Researcher: How does this 90-residue minibinder sit on its target, a dinitrogenase iron-molybdenum cofactor biosynthesis domain-containing protein?

Target: MRIAVASSDGKNVDLHFGKARSICIFDFDEEGNNKSFIEKRKVEFEPGQKHQWMKTLDVIQDCDIMICVQTGFKSKFGIEEAGIKLVEDEGPIDDVLNRYIEHYKFMKSPL

Starting design: LSGLSDAEIKARAAREVRRIHARANRENRRLAGTDDDDARTAIWQRMKREFARAARRYGVEIWYDLEAEERDGGLFMMLVTFKIRVLRNQ

Predicted complex (target, then binder):
Amino acid sequence: MRIAVASSDGKNVDLHFGKARSICIFDFDEEGNNKSFIEKRKVEFEPGQKHQWMKTLDVIQDCDIMICVQTGFKSKFGIEEAGIKLVEDEGPIDDVLNRYIEHYKFMKSPL
Amino acid sequence: LSGLSDAEIKARAAREVRRIHARANRENRRLAGTDDDDARTAIWQRMKREFARAARRYGVEIWYDLEAEERDGGLFMMLVTFKIRVLRNQ
């Protein structure tokens, strides 16, 4: 499972989806119960252009989940139509990842 | 209050979650055919706050996935899958 987080500093999830010019990529190995940092990616937004979330989509096409502080309805809808789950959370990246992994495991469990 | 089993607490909380979700989708239906992203986002954010209030009221955790889906004619639906875990103090 590949997880993208919107982070300006590589330490915190601190960016709104529409302003996420810097994205950190993590892999979670469900079998080994391990998470690992992969790389940092930049998103190049062009001033005056519409549909800026499409630029983000281009950068994260290999990801399963994107975590950001906040998103709007249209961007959540558009990203999820592309098969990427968009999730709102914030704070230290390790805490955010651990919360999402716990959520994922609980929702997957029987009952 | 404290006389309910976990199953009874779960059932009451689940009914409240379904009621909150249905109300949010009724509000979304009133926006059908509009292009008001802020109004749609506000409905979704209020629904999340109402789930949090229900969790406190019943002493449970409400875990959920929220998805937005477009239907015919510009109708947008919010899909909610949820699970409830009763909180226990030792």

Modeller: The binder's second helix lies against target Thr71 to Lys76 and reaches target Glu88. Its two strands cover target Phe73, Phe77 and the helix carrying Phe106. All structures and binding effects here are computed predictions, not laboratory measurements.

Researcher: Does Asp37 to Val, in the binder's second helix, reduce its hold?

Modeller: Yes, the predicted hold is reduced. Asp37 hydrogen-bonds to the backbone of target Phe73 and Lys74, which valine's side chain cannot do. The variant's placement is uncertain.

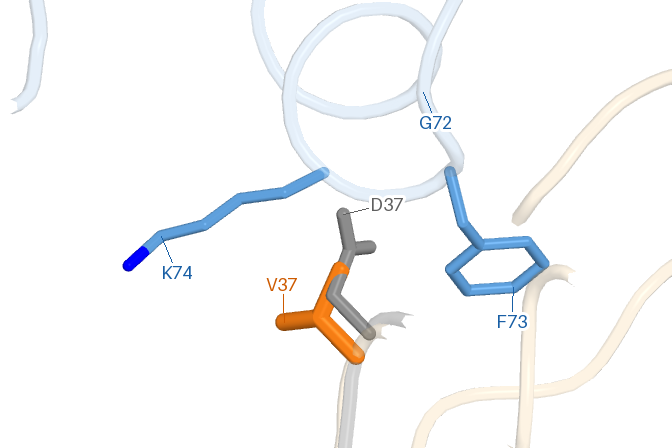
Asp37 to Val beside target Phe73 and Lys74, with the old side chain gray, the new one orange and target residues blue. Dashes in these pictures mark polar contacts in a single prediction; the text counts only contacts that most of the models share.

Researcher: Do Trp44 to Phe, Phe76 to Gly and Arg85 to Lys together make a stronger binder or a weaker one?

Modeller: A weaker one, as modelled. Phe44 misses target Thr71 and Gly72, which tryptophan reaches, and second-strand Gly76 gives up most packing against target Phe73 and Phe77. Lys85 still meets target Phe106. Lost packing plausibly matters, but no replacement is isolated.

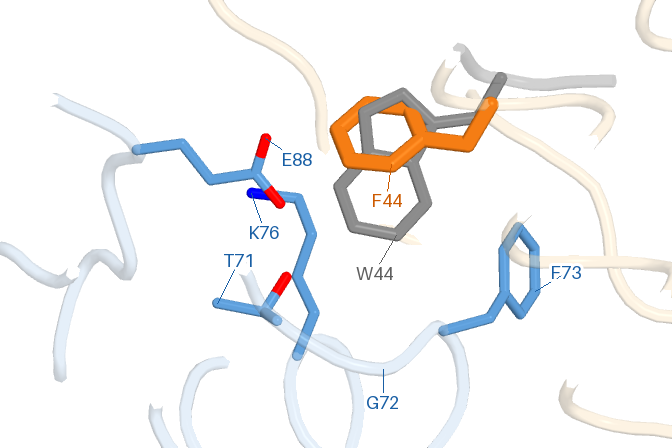
Trp44 to Phe beside target Thr71, Gly72, Phe73 and Lys76.

Researcher: With Asp65 to Tyr, Glu69 to Val and Glu70 to Ile in the first strand, does the binder hold more tightly?

Modeller: Seemingly not; its predicted grip loosens greatly, and no reliable arrangement emerges. Asp65's salt bridge to target Lys85 and hydrogen bond to target His103 may be missed, as may Glu70's packing against target Phe77.

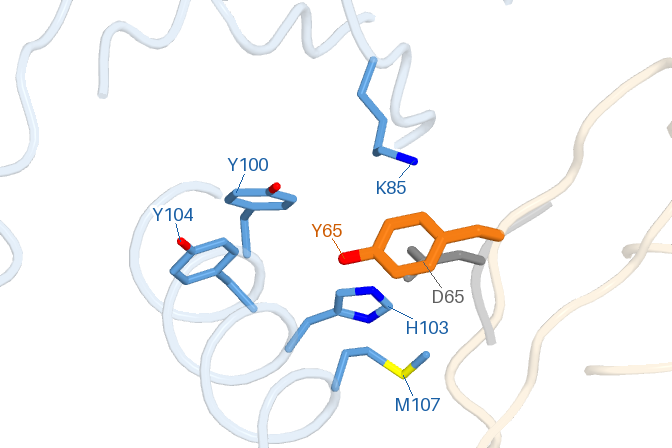
Asp65 to Tyr beside target Lys85 and His103.

Researcher: Is binding better after Asp37 to Ile, or not?

Modeller: It is predicted to be worse. Isoleucine rests against target Phe73 and Lys74 without bonding to their backbone, and binder Gln45 loses its bond to target Glu88. Both hydrophobic replacements suggest this position needs a hydrogen-bond acceptor.

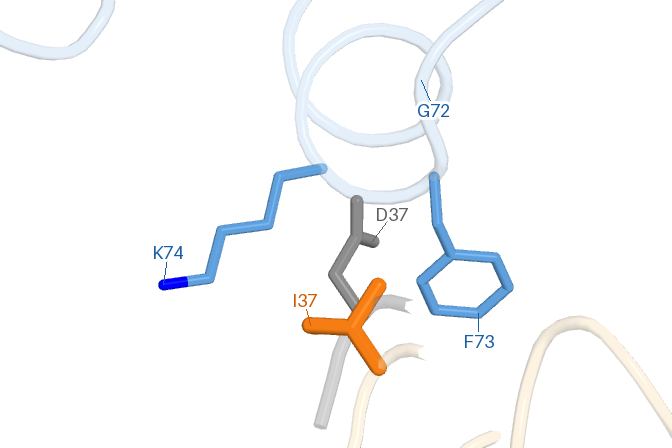
Asp37 to Ile beside target Phe73 and Lys74.

Researcher: Does Lys83 to Val, in the second strand, strengthen the hold?

Modeller: No, computed binding gets weaker. Lys83 hydrogen-bonds to the backbone of target Phe106, Met107 and Ser109. Valine lacks the reach and amino group for that, though its own contacts are uncertain.

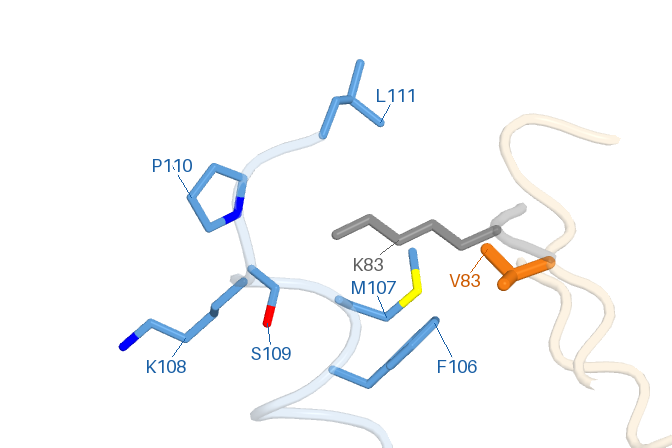
Lys83 to Val beside target Phe106, Met107 and Ser109.

Researcher: Would Gln45 to Lys, Glu69 to Met and Arg85 to Tyr tighten or loosen the grip?

Modeller: Likely neither, by prediction. Lys45 turns a hydrogen bond with target Glu88 into a salt bridge and bonds to target Thr71's backbone, while Met69 and Tyr85 lose touch with target Phe77 and Phe106, respectively. Gains and losses may cancel. The start remains the best design so far.

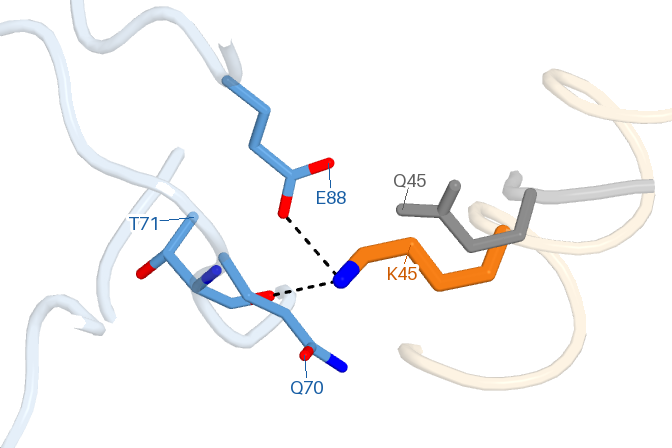
Gln45 to Lys beside target Thr71 and Glu88.

Researcher: Does Leu66 to Ile, in the first strand, reduce the hold?

Modeller: No, the predicted hold becomes far firmer, making this the best design so far. Leu66 makes a backbone hydrogen bond to target Lys76, whereas Ile66 only grazes target Lys76 and Glu80, so contacts don't explain the gain. Isoleucine's branching near the backbone may favor the strand's shape.

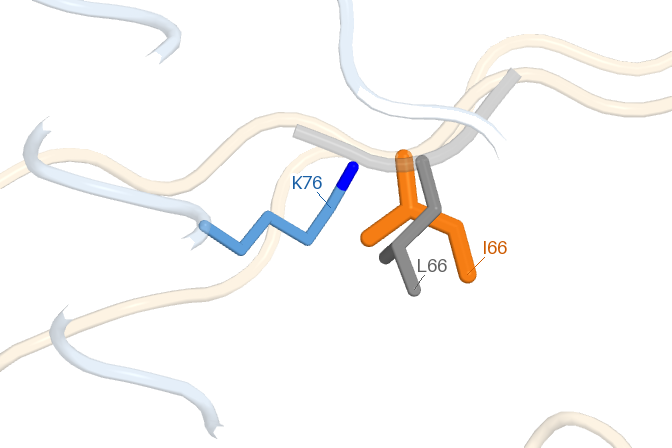
Leu66 to Ile beside target Lys76.

Researcher: From there, does Ile66 to Tyr give a stronger binder or a weaker one?

Modeller: A far weaker one, as modelled. Tyr66 adds packing and a backbone hydrogen bond with target Lys76, but binder Trp44 loses target Thr71. More local contact need not help, and Ile66 stays.

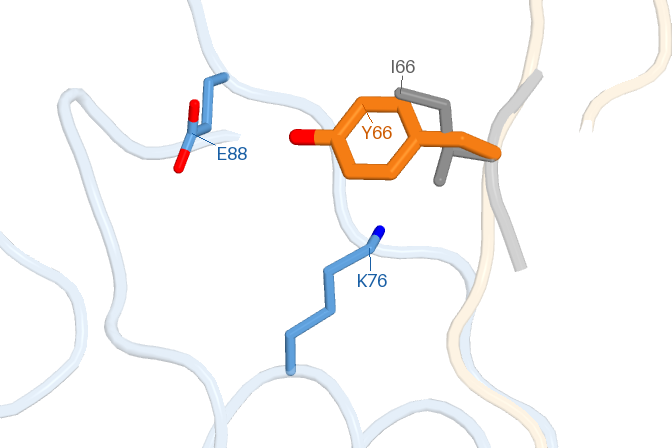
Ile66 to Tyr with target Lys76 and Glu88.

Researcher: Does the variant with Arg40 to Phe, Glu67 to Gln and Phe76 to Leu hold more tightly?

Modeller: Seemingly yes, by prediction, and all three carry forward. Phe40, in the second helix, lies against target Phe73 as arginine does, and Leu76 adds target Phe77 to its predecessor's Phe73 contact. Gln67 still skims target Glu80, now without a like charge. Better hydrophobic fit or less repulsion could contribute, but the credit cannot be divided.

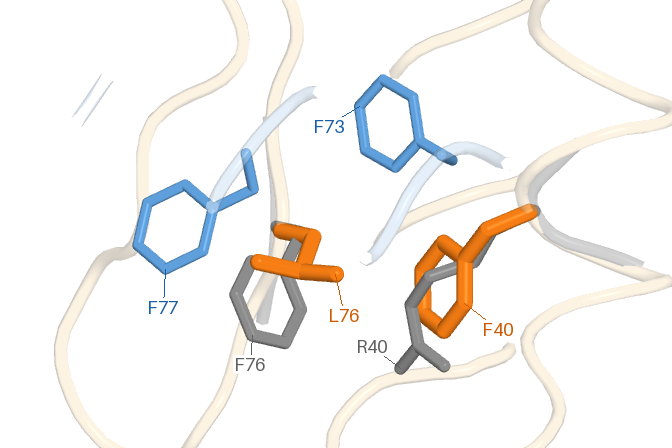
Phe76 to Leu and Arg40 to Phe beside target Phe73 and Phe77.

Researcher: Is binding better after Lys83 to Phe?

Modeller: No, it is predicted to be far worse, with no dependable placement. Like valine, phenylalanine cannot replace lysine's hydrogen bonds to the target backbone, suggesting that hydrophobic bulk is insufficient here.

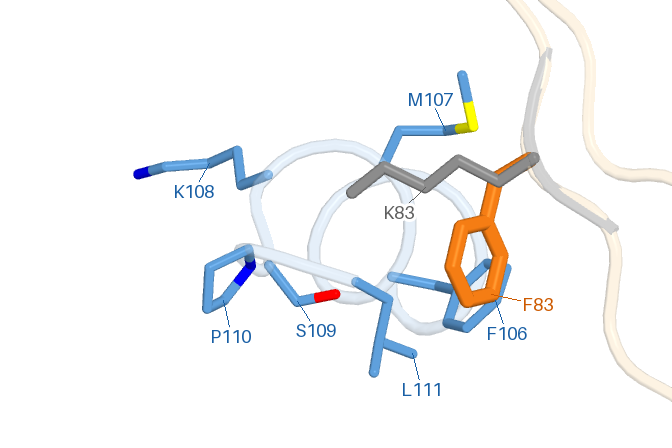
Lys83 to Phe, laid onto the earlier design's pose, beside target Phe106, Met107 and Ser109.

Researcher: Do Gln45 to Glu, Ala68 to Thr and Glu69 to Tyr strengthen the hold?

Modeller: No, computed binding gets much weaker. Glu45 puts a negative charge beside target Glu88, where glutamine hydrogen-bonds. Thr68 loses alanine's packing with target Phe73 and backbone bond to target Glu80, while Tyr69 still only brushes target Phe77. Repulsion and crowding are both plausible.

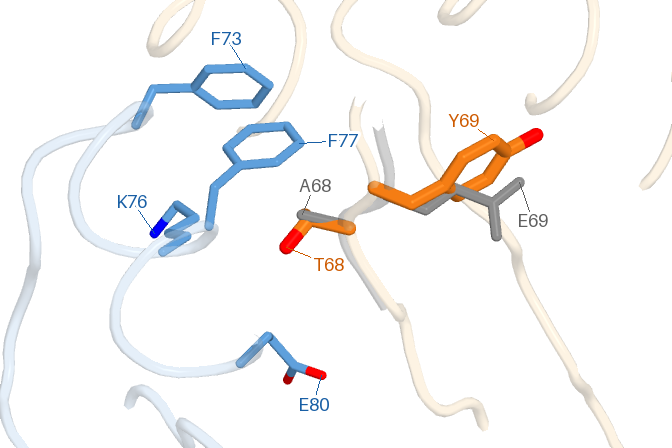
Ala68 to Thr and Glu69 to Tyr with target Phe73, Phe77 and Glu80.

Researcher: Would Trp63 to Phe, in the first strand, tighten or loosen the grip?

Modeller: Loosen it, in the prediction. The smaller ring keeps target His103 and Phe106 but trades target Glu102 for Met107. Binder Glu61 also comes near target Glu102, possibly repelling it.

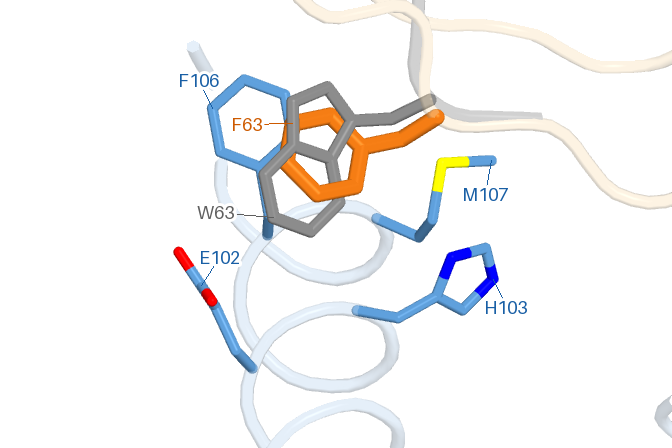
Trp63 to Phe beside target Glu102, His103, Phe106 and Met107.

Researcher: Does Met78 to Phe, in the second strand, reduce the hold?

Modeller: Yes, the predicted hold falls sharply. Either side chain meets target Phe73, but binder Thr41 and Ala68 lose packing with target Gly72 and Lys76, respectively. A rigid ring may displace neighbors that flexible methionine accommodates.

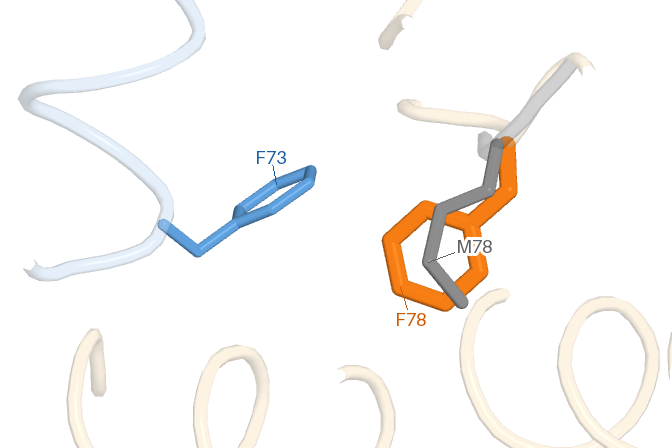
Met78 to Phe beside target Phe73.

Researcher: With Phe40, Gln67 and Leu76 now in the binder, is Ile66 to Tyr stronger or weaker?

Modeller: Again far weaker, as modelled. Tyr66 lies against target Lys76 but lacks the backbone bond Ile66 makes in this design, and binder Thr41, Trp44 and Ala68 lose some packing. The large ring may disturb the surrounding fit in both settings.

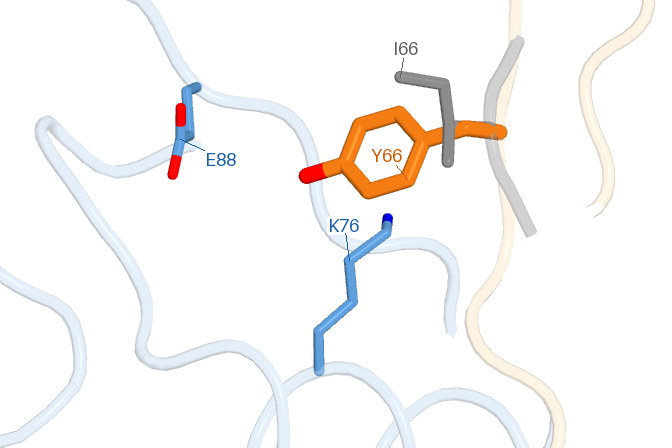
Ile66 to Tyr with target Lys76 and Glu88.

Researcher: Does the variant with Glu69 to Val alone hold more tightly?

Modeller: Seemingly yes; predicted binding improves, making it the best design so far. Both residues merely graze target Phe77, though binder Lys83 gains a hydrogen bond to target Ser109. Valine may steady the strand. The earlier setback involving Val69 may therefore stem from its companion replacements, although the background differs.

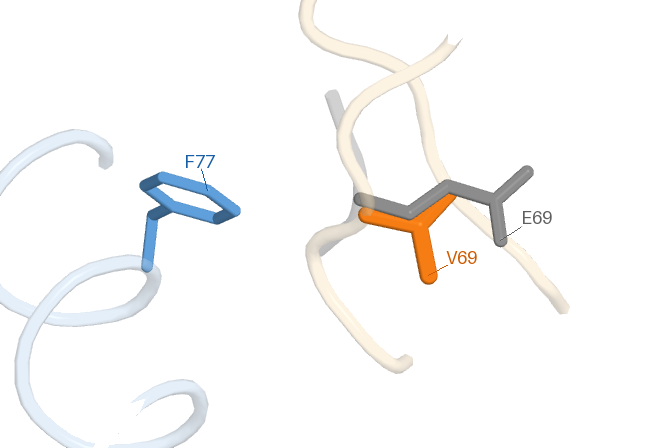
Glu69 to Val near target Phe77.

Researcher: Is binding better after Phe40 to Trp, Trp44 to Gln and Trp63 to Phe?

Modeller: No, it is predicted to be far worse. Gln44 keeps target Phe73 but loses target Thr71, Lys76, Leu86 and Glu88. Trp40 loses target Lys74, and Phe63 again leaves target Glu102. Only Phe63 is shown to be unfavorable alone.

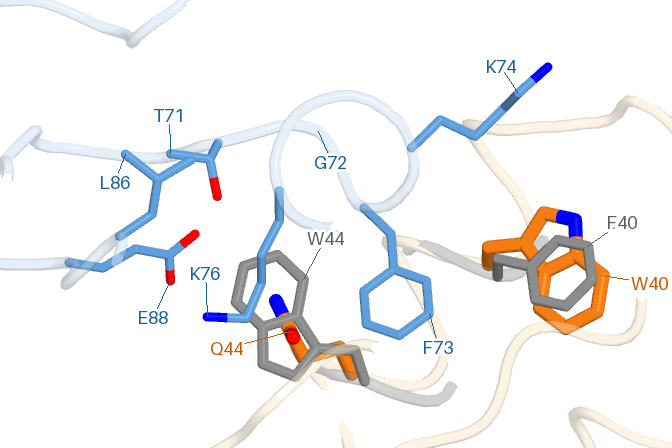
Trp44 to Gln and Phe40 to Trp with target Thr71, Phe73, Lys74 and Leu86.

Researcher: Which design ranks highest overall?

Modeller: The one carrying Arg40 to Phe, Leu66 to Ile, Glu67 to Gln, Glu69 to Val and Phe76 to Leu. It is predicted to bind far better than the start, with a confidently modelled interface.

Final design: LSGLSDAEIKARAAREVRRIHARANRENRRLAGTDDDDAFTAIWQRMKREFARAARRYGVEIWYDIQAVERDGGLLMMLVTFKIRVLRNQ

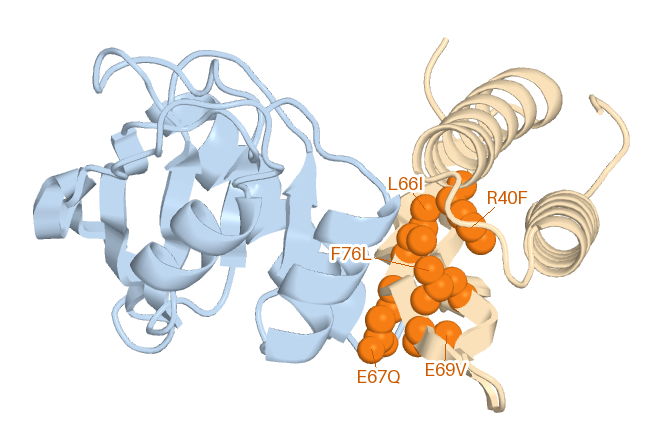
The final complex, with the target pale blue, the binder pale orange and side chains that differ from the start as orange spheres.

Researcher: What does this target want from a binder?

Modeller: The predictions favor hydrophobic cover around target Phe73 and Phe77, supplied by binder Phe40, Trp44, Leu76, flexible Met78 and small Ala68, with Trp63's broad ring against target His103 and Phe106. They favor polar anchors to the target backbone, an acceptor at binder Asp37 and a long donor at Lys83, plus strand-friendly Ile66 and Val69. Binder Asp35, Lys48 and Asp65 supply complementary charges, though their individual worth is untested.

They argue against hydrophobic residues at binder positions 37 and 83, aromatic rings at 66 and 78, and a smaller ring at 63. Less certainly, since the evidence comes from combined replacements, they disfavor shrinking binder Trp44 or placing a negative charge beside target Glu88.